Redesigning a nanobody against an HMG box protein

The target is an HMG box domain-containing protein from Oxyuridae.

Target sequence: MAPKAEGRKKKDPNAPKQPLSAYFLWLSENRERIKTEHPDAKITEISKIAGAEWGQITDKTRWEEMAKKEKERYQREMTAYEQSKQQ

Starting nanobody, numbered sequentially rather than by an antibody scheme: QVQLVESGGGLVQAGGSLRLSCAASGFTDPPFYMAWYRQAPGKEREWVAAINLVLGVIKYADSVKGRFTISRDNAKNTVYLQMNSLKPEDTAVYYCYVSSSGPYWGQGTQVTVSA

Predicted starting complex, target first:
């Protein structure tokens, strides 16, 4: 029985982490509060509450600036990562 | 700056009533959640009643259902707690809590219910 060749490779653990979006940055700060405020809510209900709260926020500048920095960090790290692979 | 100012606490006989108010100011975003908590001496702070403004749902702790009513004045960002049929075990410092783009707490108002 011949071994099966698999074309799929494992995700490189040295690759930079994907940048978080403004919503996920806000969510990381607020998920535990929302769970505390809604102790009987299911995971899907928590997600709906979080999305609705985010949609009602009028000034998202803080998290949008954080997300911009995340993108810049990712781009710098990807450049370095790609250079190290060519050596 | 966000400020929460509680009022309406005091001393009352068992079976009596009090109405607590919490005036909220300085918010840039509408509140998502408004609640009352209480803390009796030597005990942990416990949740009492809440209005979820995102879902439009009102909830009460079992110990106060049928006796307490939470409400709000939309025009003034004021939340109220009408407390009827008060019992000595309702004695506590009552705290206003408002969640908007972040959580905010009042400094508390004392409620004392004498036998």

None of these binders was made or tested, so all structures and binding effects are predictions.

The first variant combines Asp29Asn in CDR1 with Asn52His in CDR2, and is predicted to be neutral. Position 29 gives up its hydrogen bonds to target Thr58. His52 still rests against target His38, but its hydrogen bond goes to target Glu53 instead. Extra packing by binder Val54 and Leu55 may offset the losses. The starting design remains the parent, the design on which the next variant is built.

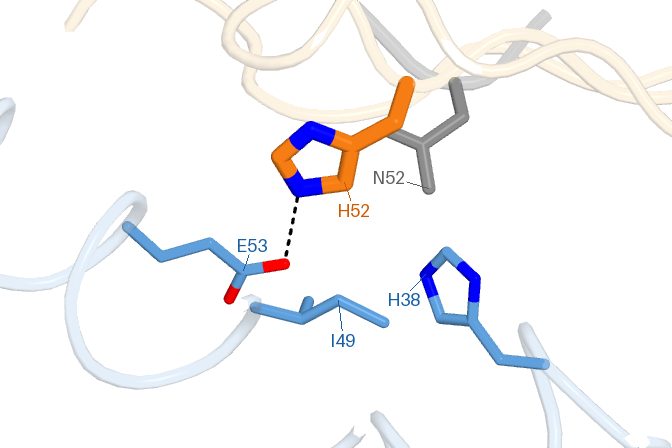
Asn52His beside target His38, Ile49 and Glu53, with the old side chain gray, the new one orange and target residues blue. Throughout, dashed lines are the polar contacts of just the one model drawn; the discussion ignores those that don't recur across predictions.

Tyr33Ile in CDR1 and Tyr97Ser in CDR3 together give a predicted loss. In the parent, both tyrosines pack against target Glu37 and hydrogen-bond to it, Tyr33 reaching its backbone. Neither replacement offers a hydroxyl at the end of a long, rigid side chain, which may explain the loss, although the variant cannot be placed reliably on the target.

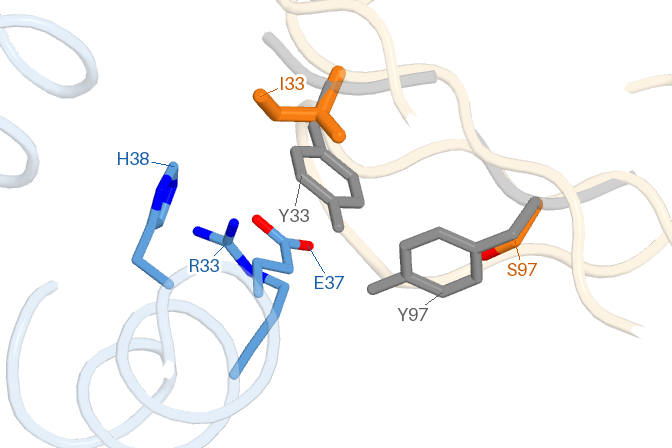
Tyr33Ile and Tyr97Ser laid onto the parent's pose, near target Arg33, Glu37 and His38.

Phe32His, alone in CDR1, makes a poorer predicted binder. Phe32 lies against Glu53 on a target helix, while the histidine variant has no dependable pose. This spot probably prefers a nonpolar ring to a smaller, more polar one.

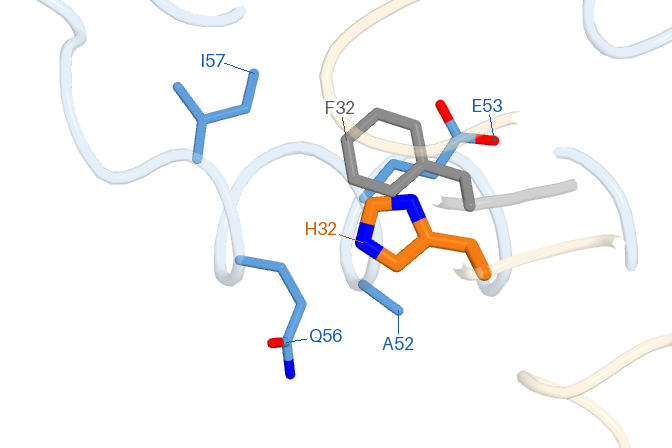
Phe32His with target Ala52, Glu53, Gln56 and Ile57.

Asn52Ser in CDR2 is predicted to be beneficial. Asparagine both packs against and hydrogen-bonds to His38 in a target loop, whereas serine keeps only the hydrogen bond. The shorter side chain may make that bond more comfortably, but the contacts do not show why it wins. This variant becomes the parent.

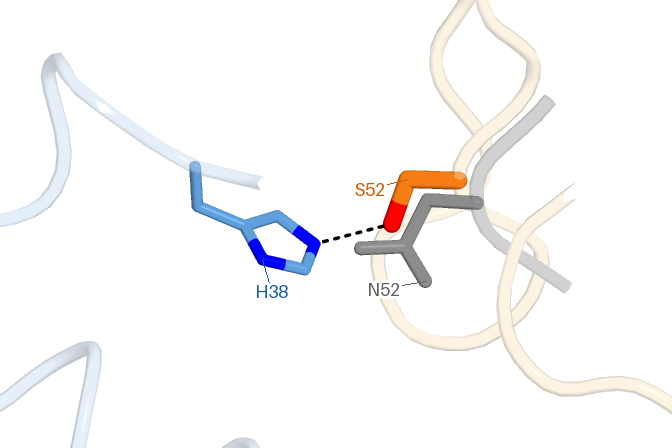
Asn52Ser next to target His38.

With Thr28Asn and Phe32Asn in CDR1, the predicted effect is strongly negative. In the parent, Thr28 only grazes target Thr58, while Phe32 rests on target Glu53 and Gln56. No clear binding arrangement emerges for the variant. Losing the ring is the likelier cause, given the histidine result, but the two substitutions are not separated.

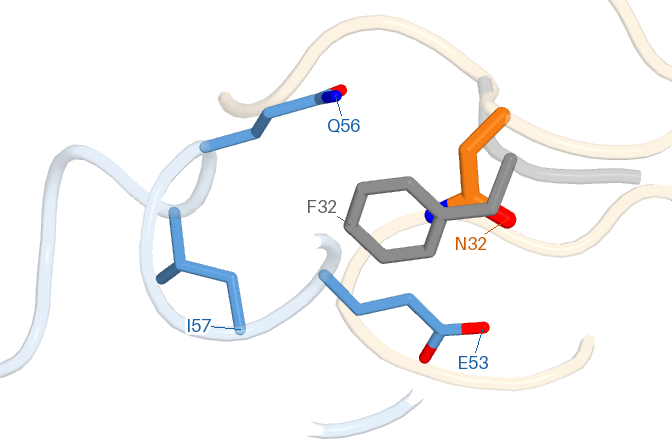
Phe32Asn overlaid on the parent's pose, with target Glu53, Gln56 and Ile57.

Pairing Asp29Phe in CDR1 with Val54Ala in CDR2 produces a large predicted loss. The aspartate's hydrogen bonds to target Thr58 disappear, and the new ring merely brushes target Gln56 and Ile57. Ala54 still meets target Ile49, with less hydrophobic surface than valine. Either change could be responsible.

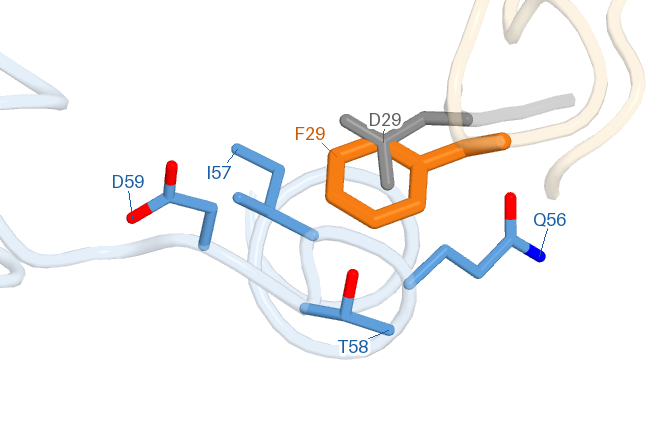
Asp29Phe near target Gln56, Ile57, Thr58 and Asp59.

Asp29Asn returns alongside Ser101Gly in CDR3, and the variant is about level with the parent by the score. Here Asn29 preserves the hydrogen bonds to target Thr58 and adds packing against target Ile57, suggesting that these bonds need no negative charge. Position 101 goes from no steady contact to a light touch on target Trp26, Asn30 and Ile57. Neither substitution is kept.

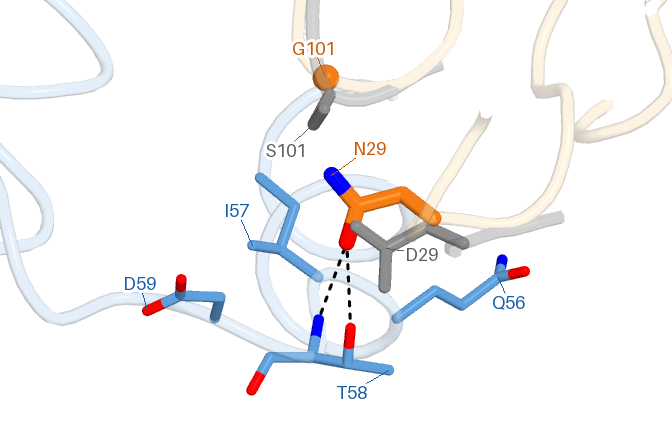
Asp29Asn and Ser101Gly, with target Gln56, Ile57, Thr58 and Asp59.

Asp29Ser and Pro31Ile, both in CDR1, bring a predicted gain. Ser29 retains the hydrogen bonds to target Thr58 and also leans on target Ile57. Position 31 has no lasting contact before or after, though removing a proline could let the loop settle differently. Elsewhere, binder Thr28 and Ser101 gain backbone hydrogen bonds to target Thr58 and Trp26, respectively, while binder Tyr33 loses its packing against target His38. The credit cannot be divided, and both substitutions carry forward.

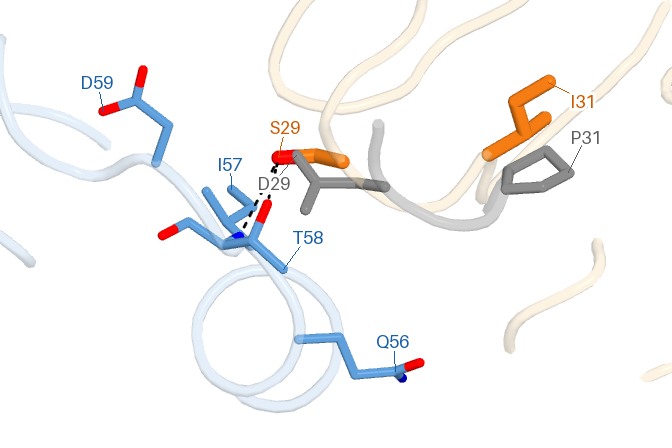
Asp29Ser and Pro31Ile, with target Gln56, Ile57, Thr58 and Asp59.

The CDR2 pair Ser52Asp and Val54Ile is inferior by the score. Asp52 keeps the hydrogen bond to target His38, and Ile54 extends its packing from target Ile49 to Ala52 and Glu53 as well. However, binder Lys59 loses a salt bridge to target Asp40. An added negative charge near this acidic surface may cost more than the extra packing returns.

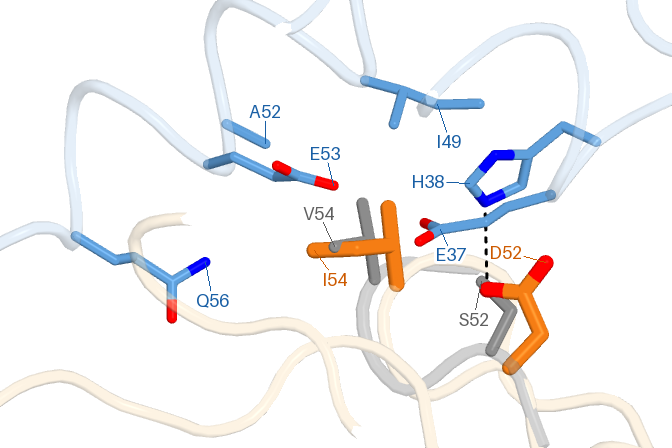
Ser52Asp and Val54Ile among target Glu37, His38, Ile49, Ala52 and Glu53.

Ser101Gly with Gly102Arg in CDR3 leaves predicted binding essentially unchanged. Gly101 keeps the backbone hydrogen bond to target Trp26, which needs no side chain, but loses serine's packing against target Ile57 and Trp63. Arg102, like the glycine, only skims target Asn30 and Arg33. The parent stays.

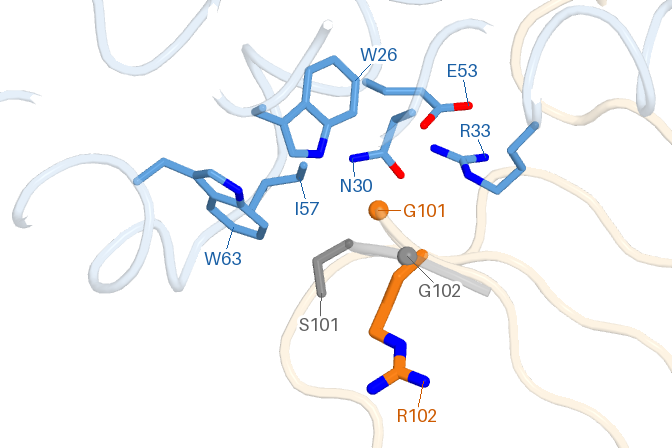
Ser101Gly and Gly102Arg, with target Trp26, Asn30, Arg33, Ile57 and Trp63.

Combining Ser29Phe with Gly102Arg yields a better predicted binder. Position 29 trades its hydrogen bonds to target Thr58 for a ring set against target Ile57 and Trp63, both good hydrophobic partners. Arg102 makes no consistent contact. Binder Tyr33 and Val54 gain packing, while binder Ser52 loses its hydrogen bond to target His38. Phe29 did not find this seat when paired with Val54Ala, so its value may depend on the surrounding sequence. Both substitutions enter the parent.

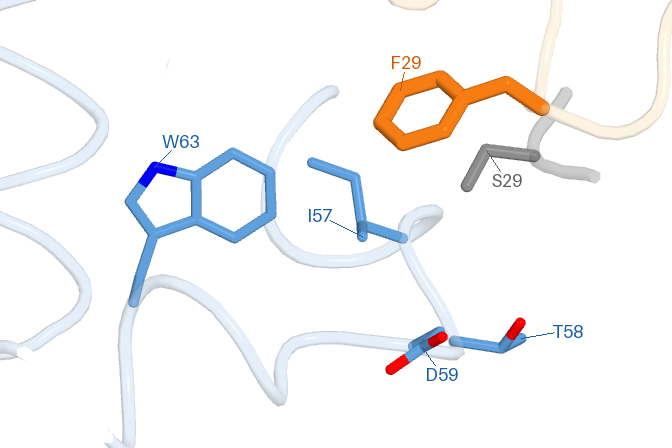
Ser29Phe beside target Ile57, Thr58, Asp59 and Trp63.

Phe32Tyr in CDR1 plus Ser99Asp in CDR3 is predicted to be highly deleterious. In the parent, Phe32 sits against target Glu53 and Ile57, and Ser99 hydrogen-bonds to target Arg33 and Glu37. Aspartate might repel that glutamate, and tyrosine's hydroxyl might fit poorly. With the variant's placement uncertain, both remain guesses.

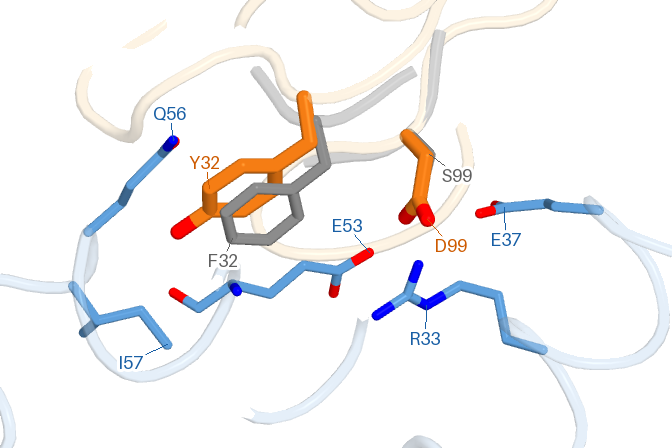
Phe32Tyr and Ser99Asp laid onto the parent's pose, with target Arg33, Glu37, Glu53 and Ile57.

The predicted effect of Phe29Ser on its own is negative. Serine restores the hydrogen bonds to target Thr58 and still touches target Ile57, but no longer reaches target Trp63. Because binder Arg102 stays in place, this variant isolates position 29: here, aromatic packing appears to be worth more than the polar bonds.

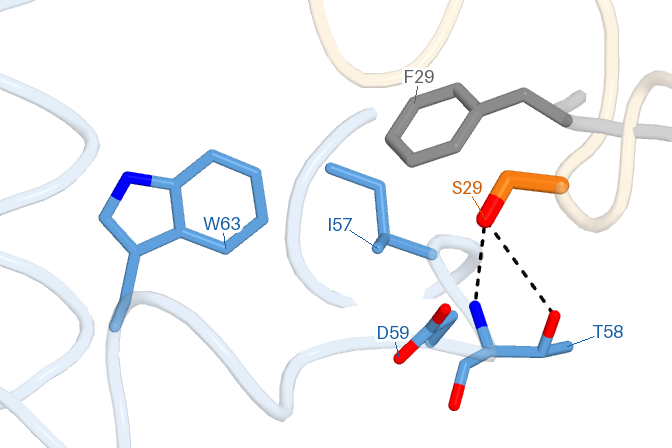
Phe29Ser beside target Ile57, Thr58, Asp59 and Trp63.

Tyr97Leu in CDR3 is predicted to make little difference. Leucine loses the tyrosine's hydrogen bond and packing with target Glu37, and binder Ser99 and Pro103 lose contacts with target Arg33. New packing by binder Leu53 against target Gln56, and by binder Leu55 against target Lys48 and Ala52, may compensate. The parent keeps Tyr97.

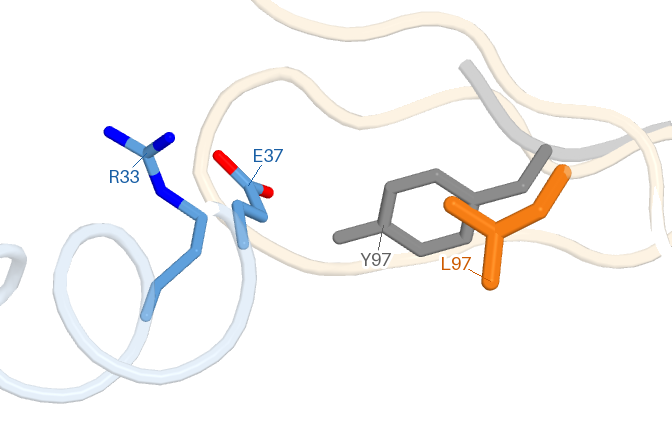
Tyr97Leu near target Arg33 and Glu37.

A variant carrying Phe29Leu and Tyr33Pro in CDR1 is a far poorer predicted binder. It removes one ring from target Ile57 and Trp63 and another from target Glu37 and His38, and no trustworthy pose results. Proline cannot supply tyrosine's hydrogen bond and may distort the loop, though the leucine could share the blame.

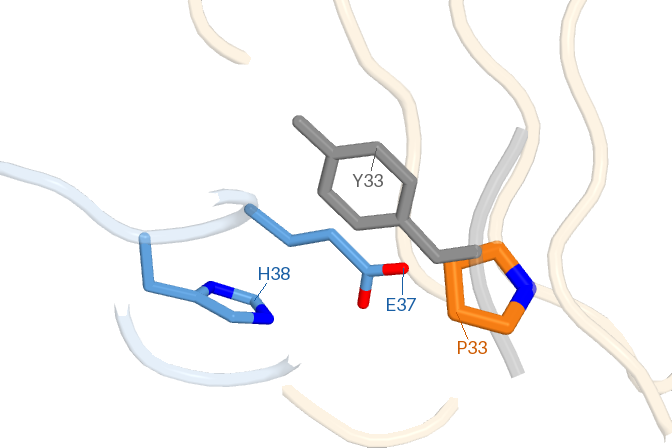
Tyr33Pro overlaid on the parent's pose, with target Glu37 and His38.

Leu55Arg in CDR2 causes a large predicted loss. Leucine packs against target Ile49, whereas arginine forms a salt bridge with target Glu45, hydrogen-bonds to the backbone of target Asp40 and lies close to the like charge of target Lys42. The nanobody shifts, and its Phe29 leaves target Ile57 and Trp63. The new polar contacts apparently cannot repay the lost hydrophobic ones.

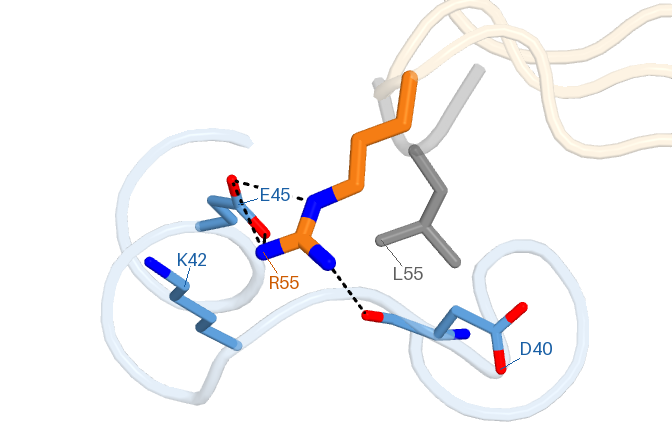
Leu55Arg with the parent laid onto the new pose, near target Asp40, Lys42 and Glu45.

The best design overall is the parent that emerges from Ser29Phe and Gly102Arg. Relative to the start, it carries Asp29Phe, Pro31Ile, Asn52Ser and Gly102Arg. It is a far better predicted binder, with moderate confidence in the modelled interface.

Final sequence: QVQLVESGGGLVQAGGSLRLSCAASGFTFPIFYMAWYRQAPGKEREWVAAISLVLGVIKYADSVKGRFTISRDNAKNTVYLQMNSLKPEDTAVYYCYVSSSRPYWGQGTQVTVSA

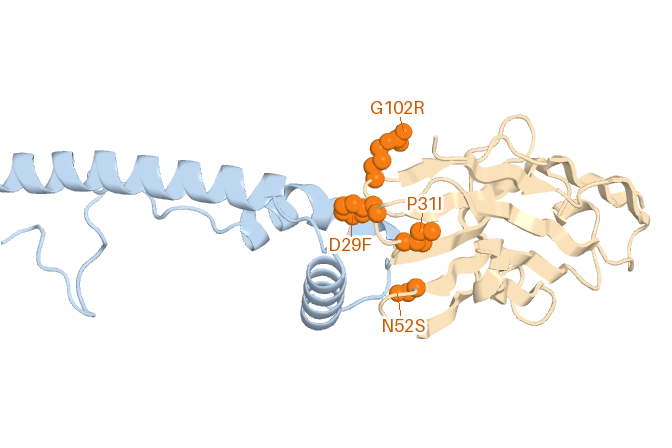
The final complex, with the target pale blue, the binder pale orange and side chains that differ from the start as orange spheres.

The predictions favor a binder that lays nonpolar side chains along the target from Ile49 to Trp63. In CDR1, that means phenylalanine at 29 against target Ile57 and Trp63, provided the loop can seat it, and phenylalanine at 32 against target Glu53 and Ile57. In CDR2, it means aliphatic Val54 and Leu55 against target Ala52, Glu53 and Ile49. Around target Arg33, Glu37 and His38, they favor uncharged hydroxyl groups: binder Tyr33, Ser99 and a small serine at 52. Binder Tyr97 joins this polar patch but appears replaceable by leucine, and neither Ile31 nor Arg102 has a demonstrated benefit of its own.

The clearest things to avoid in the binder are histidine at 32 and arginine at 55. Paired substitutions also argue, less directly, against other polar residues at 32, replacing Tyr33, shrinking Val54, and placing aspartate at 52 or 99 near the target's acidic residues.